A lysine in a β-strand near the target's C-terminus lay at the centre of the site, within reach of both a helix and a strand of the binder. The target was a galectin from the pufferfish Takifugu rubripes, and the binder was a 73-residue miniprotein.

Target sequence: KIPYMGPIYGGLKDGMSVNIQGTAHEDMDSFMINLRSAESESSDIALHFNPRFTGWDKVVFNSFENDSWGSEEKIRSMPFTKGQPFKIVGQRTLEFNHLDGQDFYTFSHRIPLERVCAIHIAGQVSIQSIKVLGVRL

Starting binder sequence: EFLSDEEIDEQVREIIEALQNGFTDLLIFYFLDVENEEDVERFRELRRRLRAAAEELGIEANIEFDADGIVEQ

Every structure and effect described here was computed, and none was measured. In the starting model, the binder's first strand (residues 24 to 31) extended the target's sheet through backbone hydrogen bonds to Gly134, Val132, Ile130 and Gln128. The binder's first helix lay over the target's Gln21, Lys87 and that central lysine, Lys131. Each variant was made from the running best and compared with it, and all substitutions were in the binder.

The first variant, Tyr30→Ser, changed a first-strand residue that rested against the target's Ser129. It was predicted to impair binding severely and was discarded. No reliable complex emerged. Serine kept a hydroxyl but lacked the ring, which may have been needed to cover the junction of the paired strands.

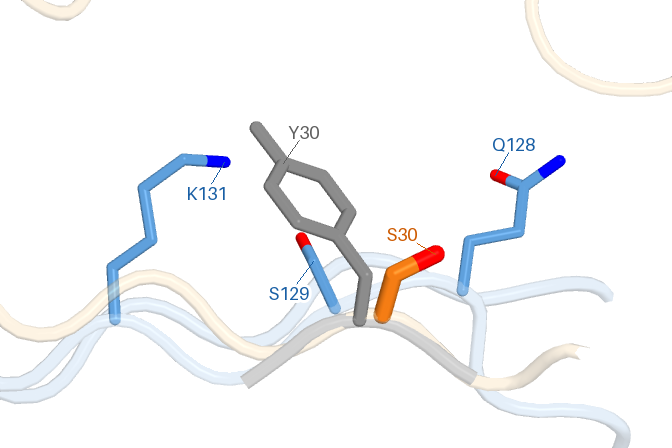
Tyr30→Ser, overlaid on the earlier pose near target Gln128, Ser129 and Lys131, with the old side chain gray, the new one orange and target residues blue. Each close-up shows one of several predicted models, with close polar atoms joined by dashes; only those that persist from model to model count as bonds in the text.

Asp25→Thr/Leu27→Phe/Ile28→Met altered the same strand. Asp25 had paired with the backbone of the target's Gly134 and formed a salt bridge with Arg136. Leu27 had paired with target Val132 and touched Tyr9, while Ile28 lay against Lys131. The modelled interaction became far weaker, and the set was dropped. The binder's placement was now uncertain. Lost charge, added bulk or a more flexible side chain beside the lysine could each have contributed.

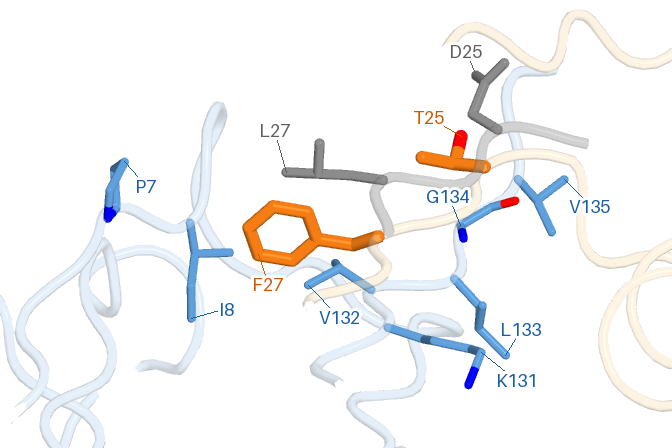
Leu27→Phe and Asp25→Thr, overlaid on the earlier pose along target Lys131 to Val135.

Tyr30→His placed a different ring at the position contacting the target's Ser129. This variant was expected to be a much weaker binder and was not kept. It too lacked a dependable docked structure. Histidine, like serine, is smaller and more polar than tyrosine, suggesting that the position needed a broad, largely nonpolar surface.

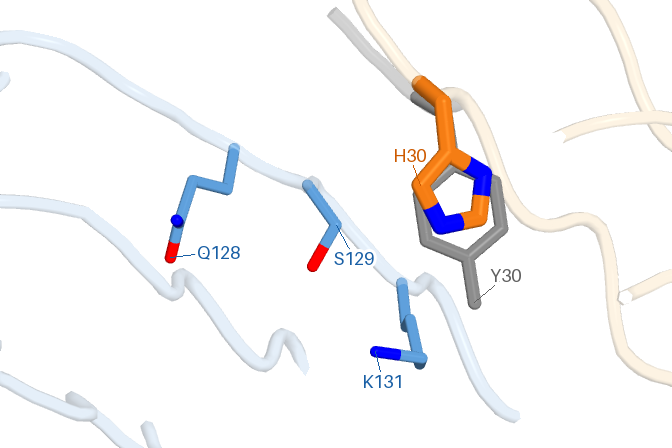
Tyr30→His, overlaid on the earlier pose beside target Gln128, Ser129 and Lys131.

Phe29→Tyr added a hydroxyl to a strand residue that leaned on the target's Tyr4 and paired with the backbone of Ile130. Predicted binding was essentially unchanged, so the starting design remained the running best. Tyrosine made the same contacts, and its hydroxyl apparently neither helped nor interfered.

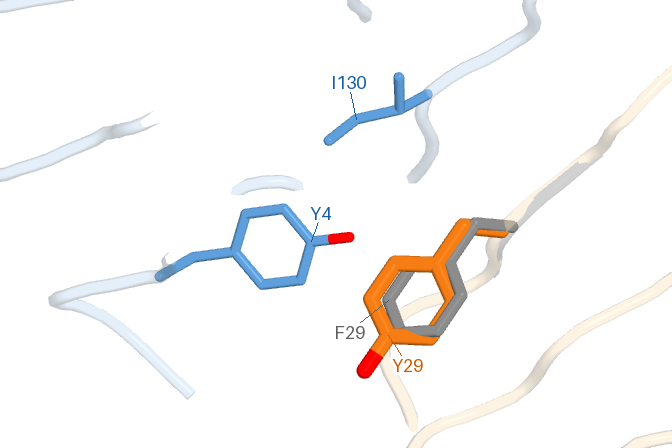
Phe29→Tyr with target Tyr4 and Ile130.

At the start of the strand, Thr24→Asp replaced a residue hydrogen-bonded to the backbones of the target's Gly134 and Arg136. The substitution was predicted to improve binding, and the variant became the running best. Asp24 preserved those bonds and also touched target Val135. The binder's Asp25 gained contact with Val135 but lost its salt bridge to Arg136, which the binder's Asn62 now touched. A closer fit at this end of the strand, perhaps aided by negative charge near the arginine, seemed to outweigh the lost bridge.

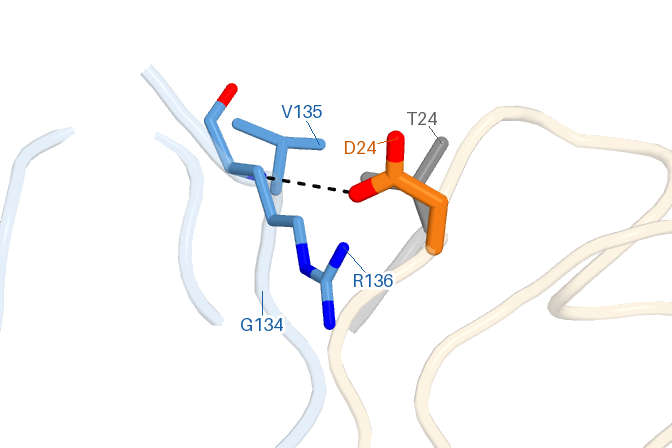
Thr24→Asp with target Gly134, Val135 and Arg136.

In the first helix, Gln11→Glu put a charge on a side chain that had hydrogen-bonded to the target's Gln21 and Lys131. The modelled interaction stayed about as strong, and glutamine was retained. Glu11 formed a salt bridge with Lys131 but gave up the bond to Gln21, while the binder's Phe31 lost contact with target Lys1. The gain and the losses may have cancelled.

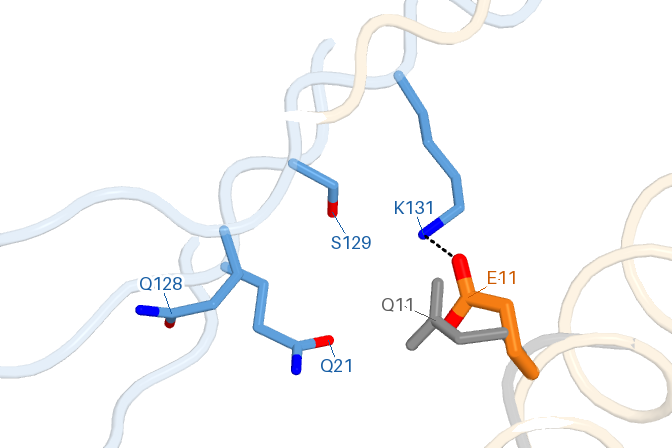
Gln11→Glu with target Gln21, Gln128, Ser129 and Lys131.

One helical turn along, Glu14→Gly removed a side chain that formed salt bridges with the target's Lys87 and Lys131. A far weaker binder was expected, and the substitution was rejected. The binding mode could no longer be assigned with confidence. Glycine offered the lysines no countercharge and may also have loosened the helix.

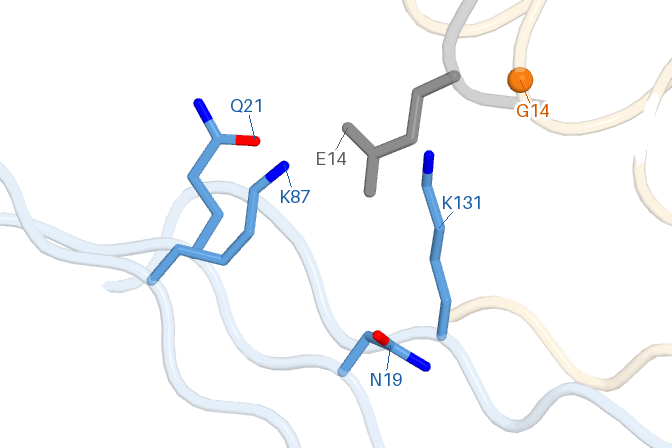
Glu14→Gly with target Asn19, Gln21, Lys87 and Lys131.

Phe23→Met changed the loop residue just before the strand, whose ring lay on the target's Leu133 and Gly134. It was predicted to impair binding greatly and was set aside. No trustworthy arrangement of the complex was found. Although methionine is hydrophobic, its flexible chain was probably a poor substitute for a flat ring on this patch.

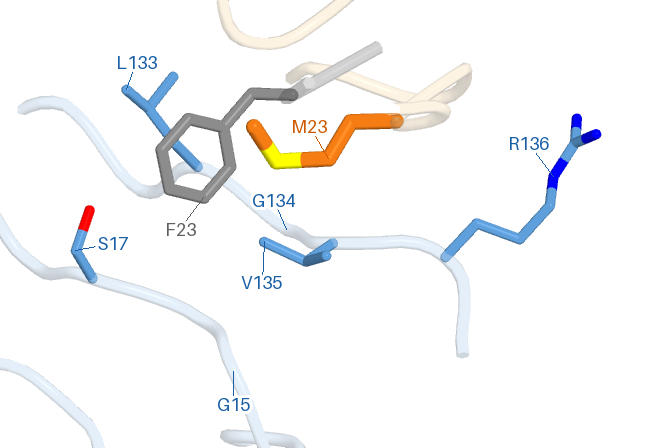
Phe23→Met with target Ser17, Leu133, Gly134 and Val135.

Glu14→Val put a branched hydrocarbon in place of the helix glutamate that bridged the target's Lys87 and Lys131. The modelled interaction weakened sharply, so the glutamate stayed. The docking was again unresolved. Both valine and glycine lack the negative charge, which pointed to the salt bridges as important, although both are also poorer helix formers than glutamate.

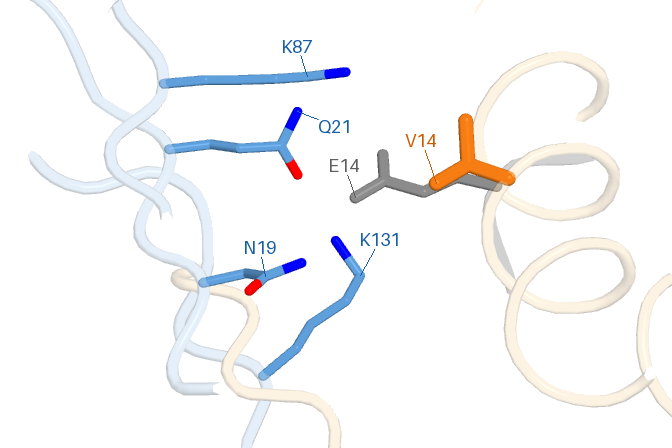
Glu14→Val, overlaid on the earlier pose near target Gln21, Lys87 and Lys131.

Phe23→Gln exchanged the loop ring over the target's Leu133 and Gly134 for a polar amide. The variant was expected to be a far weaker binder and was not pursued. It had no well-defined position on the target. Together with the methionine result, this suggested that the patch favored an aromatic face over a flexible chain of either polarity.

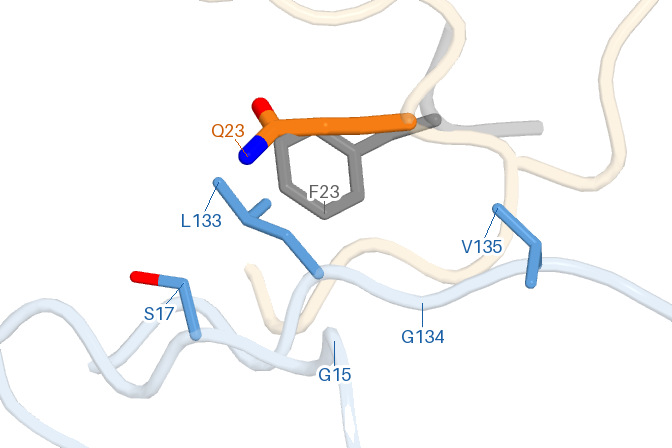
Phe23→Gln, overlaid on the earlier pose near target Ser17, Leu133 and Gly134.

Phe29→Thr shortened the strand residue that touched the target's Tyr4 and paired with Ile130. The modelled interaction grew stronger, and threonine joined Asp24 in the running best. Thr29 kept the backbone pairing but no longer reached Tyr4. The binder's Phe31 gained contact with target Ser129 and lost that with Lys1, whose backbone now formed a hydrogen bond with the binder's Asp68. Threonine is β-branched and suits strands, and it may have let the sheet edges settle together better than either phenylalanine or tyrosine had.

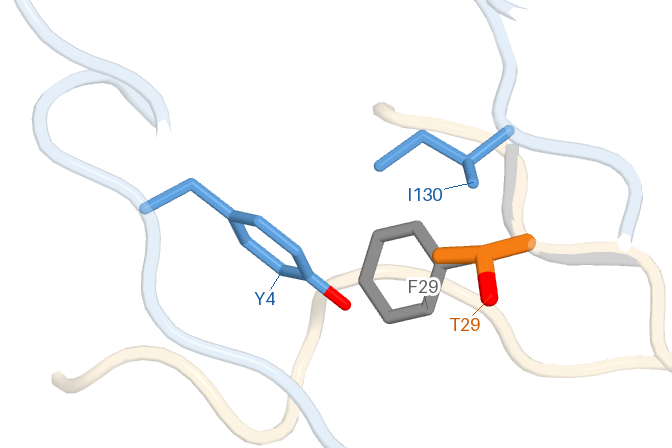
Phe29→Thr with target Tyr4 and Ile130.

Asn36→Asp introduced a charge at a loop position that made no consistent contact with the target. It was predicted to impair binding severely and was discarded. The variant gave no credible complex, a result that the interface contacts did not explain. Repulsion among the binder's neighboring acidic residues was one possibility.

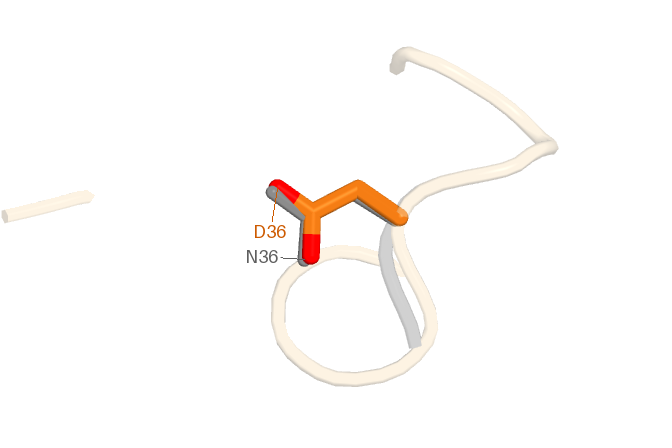
Asn36→Asp, overlaid on the earlier pose, with no target residue near enough to draw.

Phe23→Tyr/Leu27→Val/Asp66→Ile spanned the loop and both strands. Phe23 had covered the target's Ser17, Leu133 and Gly134, and Leu27 had touched target Tyr9 while pairing with Val132. Asp66, in the second strand, had no lasting partner on the target. This variant was expected to be a stronger binder, and the whole set passed into the running best. Tyr23 covered the same patch, Val27 kept its backbone pairing but lost Tyr9, and Ile66 only grazed Tyr9. The bond between the binder's Asp68 and target Lys1 disappeared. Valine and isoleucine may have steadied the binder's sheet, but no single substitution could be credited.

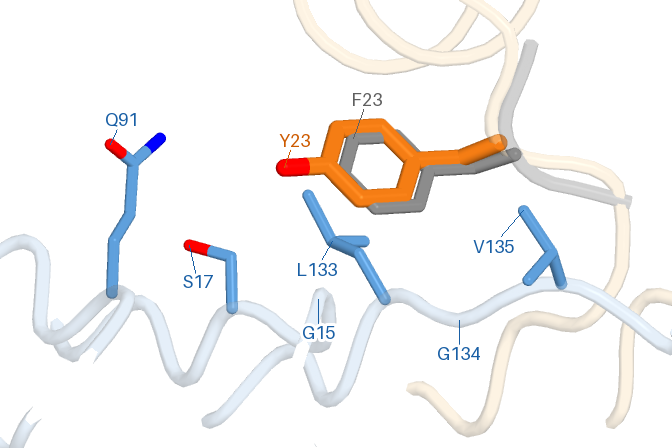
Phe23→Tyr with target Ser17, Gln91, Leu133 and Gly134.

Ile15→Arg replaced a helix residue that lay against the target's Lys131. The modelled interaction became much weaker, and isoleucine was kept. No convincing bound structure remained. Arginine probably removed nonpolar packing against the lysine's hydrocarbon stem while bringing a like charge close to its tip.

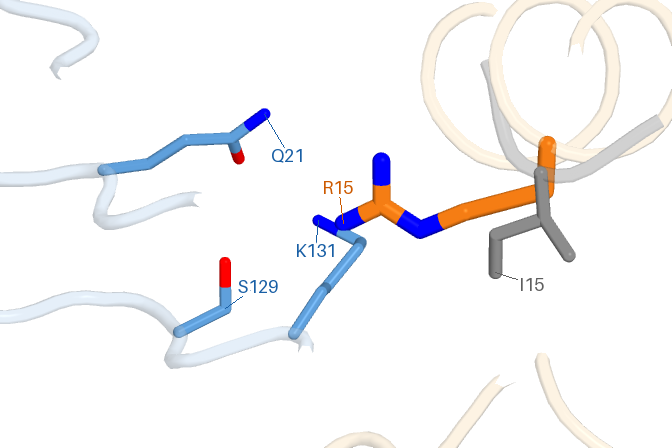
Ile15→Arg, overlaid on the earlier pose near target Gln21, Ser129 and Lys131.

Tyr23→Phe/Asp24→Thr/Val34→Pro combined two reversions with a loop substitution. Tyr23 had lain on the target's Ser17, Leu133 and Gly134. Asp24 had bonded to the backbones of target Gly134 and Arg136 and touched Val135, whereas Val34 had no regular target contact. The combination was predicted to impair binding and was not adopted. Phe23 matched the tyrosine's contacts and Pro34 stayed clear of the target, but Thr24 and Asp25 both lacked contact with target Val135. This agreed with the earlier benefit of Asp24 alone, although the other substitutions may have contributed.

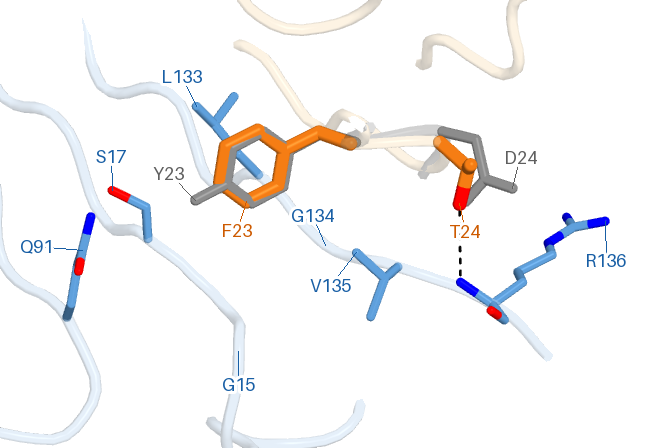
Tyr23→Phe and Asp24→Thr with target Ser17 and Leu133 to Arg136.

Leu26→Met/Ile28→Glu/Tyr30→Leu changed alternating residues on one face of the strand, which had rested on the target's Leu133, Lys131 and Ser129, respectively. The result was expected to be a far weaker binder and was rejected. Its docking could not be established. Glutamate might in principle have paired with Lys131, but this face seemed to need its original nonpolar packing. The individual effects could not be separated.

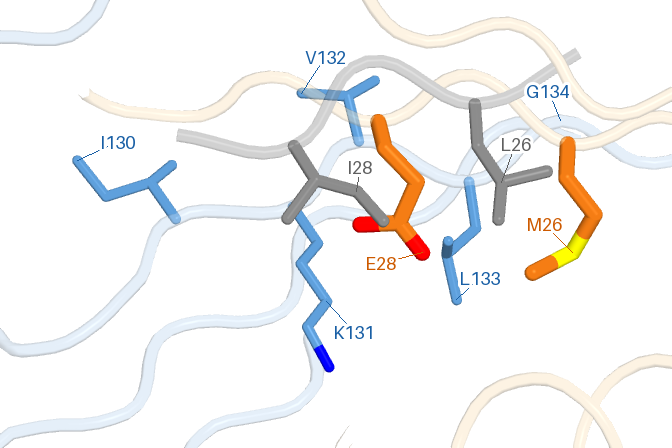
Leu26→Met and Ile28→Glu along target Ile130 to Gly134.

Thr29→Phe restored the original ring at a position whose only contact was backbone pairing with the target's Ile130. The modelled interaction weakened, and threonine stayed in the running best. Phe29 regained target Tyr4, and the binder's Ile66 now rested on target Tyr9. These added contacts did not account for the decline, but threonine had now been favored in two backgrounds, consistent with a benefit from its small, strand-forming side chain.

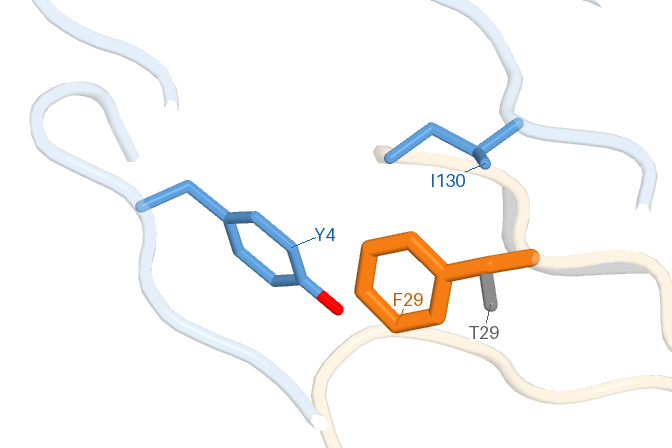
Thr29→Phe with target Tyr4 and Ile130.

At the end of the strand, Phe31→Pro replaced a residue that nestled among the target's Tyr4, Ile127, Gln128, Ser129 and Ile130 and paired with the backbone of Gln128. It was predicted to impair binding and was not carried forward. Pro31 touched only Gln128, and the backbone bond was gone. Proline has no amide hydrogen to donate and was probably too short to fill the space left by the ring.

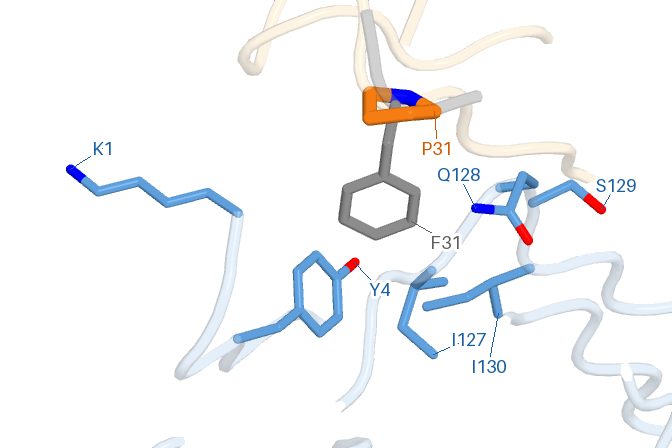
Phe31→Pro with target Lys1, Tyr4 and Ile127 to Ile130.

Phe31→Tyr added a hydroxyl to the same ring, set against the target's Tyr4 and Ile127 to Ile130. The variant was expected to be a much weaker binder, so phenylalanine remained. Tyr31 kept the backbone bond and its contacts with target Ile127 and Gln128, but exchanged Tyr4, Ser129 and Ile130 for Lys1. The binder's Ile66 also settled against target Tyr9. The hydroxyl may have been too long or too polar for the niche, displacing the ring, although the contacts did not show why this cost more than proline.

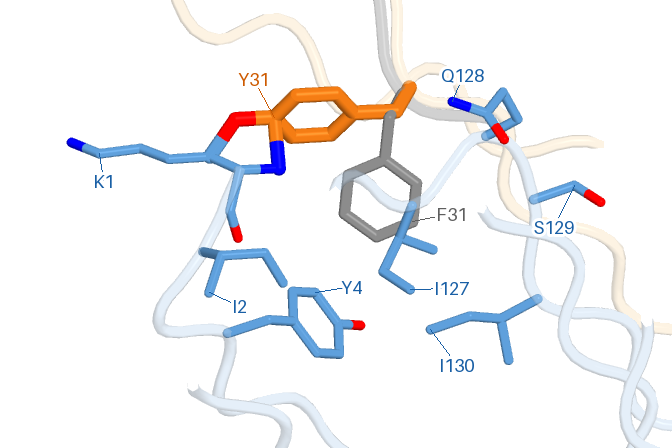
Phe31→Tyr with target Lys1, Tyr4 and Ile127 to Ile130.

The best design overall carried Phe23→Tyr/Thr24→Asp/Leu27→Val/Phe29→Thr/Asp66→Ile. It was expected to be a much stronger binder than the starting design, and its interface was modelled with confidence.

Final binder sequence: EFLSDEEIDEQVREIIEALQNGYDDLVITYFLDVENEEDVERFRELRRRLRAAAEELGIEANIEFIADGIVEQ

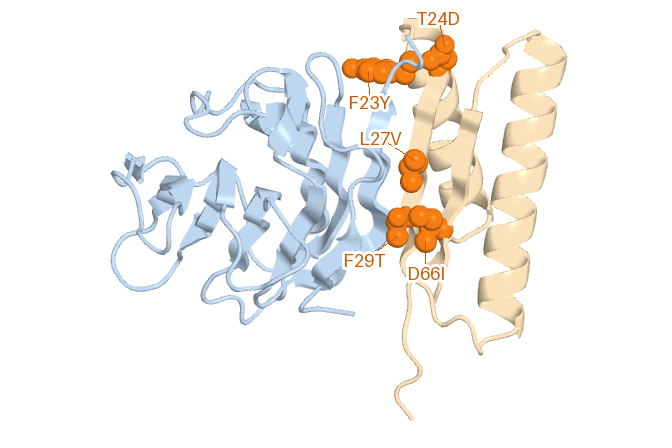
The final complex, with the target pale blue, the binder pale orange and the side chains that differ from the start shown as orange spheres.

Overall, the predictions favored a binder strand paired with the target's backbone from Gln128 to Gly134, with a ring at each end. Binder position 23 suited phenylalanine or tyrosine over the target's Leu133 and Gly134, whereas position 31 suited phenylalanine against target Tyr4 and Ile130. Between them, the predictions favored aspartate at 24, threonine at 29 and tyrosine at 30. The binder's Leu26 and Ile28 supplied nonpolar packing, though they were varied only in combinations, and Val27 and Ile66 were supported only as part of a set with Tyr23. Around the target's Lys131, the preferred helix offered glutamate at 14, which also reached target Lys87, isoleucine at 15, and either glutamine or glutamate at 11.

The predictions disfavored flexible chains at binder position 23, smaller polar residues at 30, tyrosine or proline at 31, loss of the acid at 14 and arginine at 15. They also disfavored aspartate at 36, away from the interface. Extra contact was not enough in itself, since position 29 was predicted to serve binding better with a compact, strand-forming residue than with a ring that reached the target's Tyr4.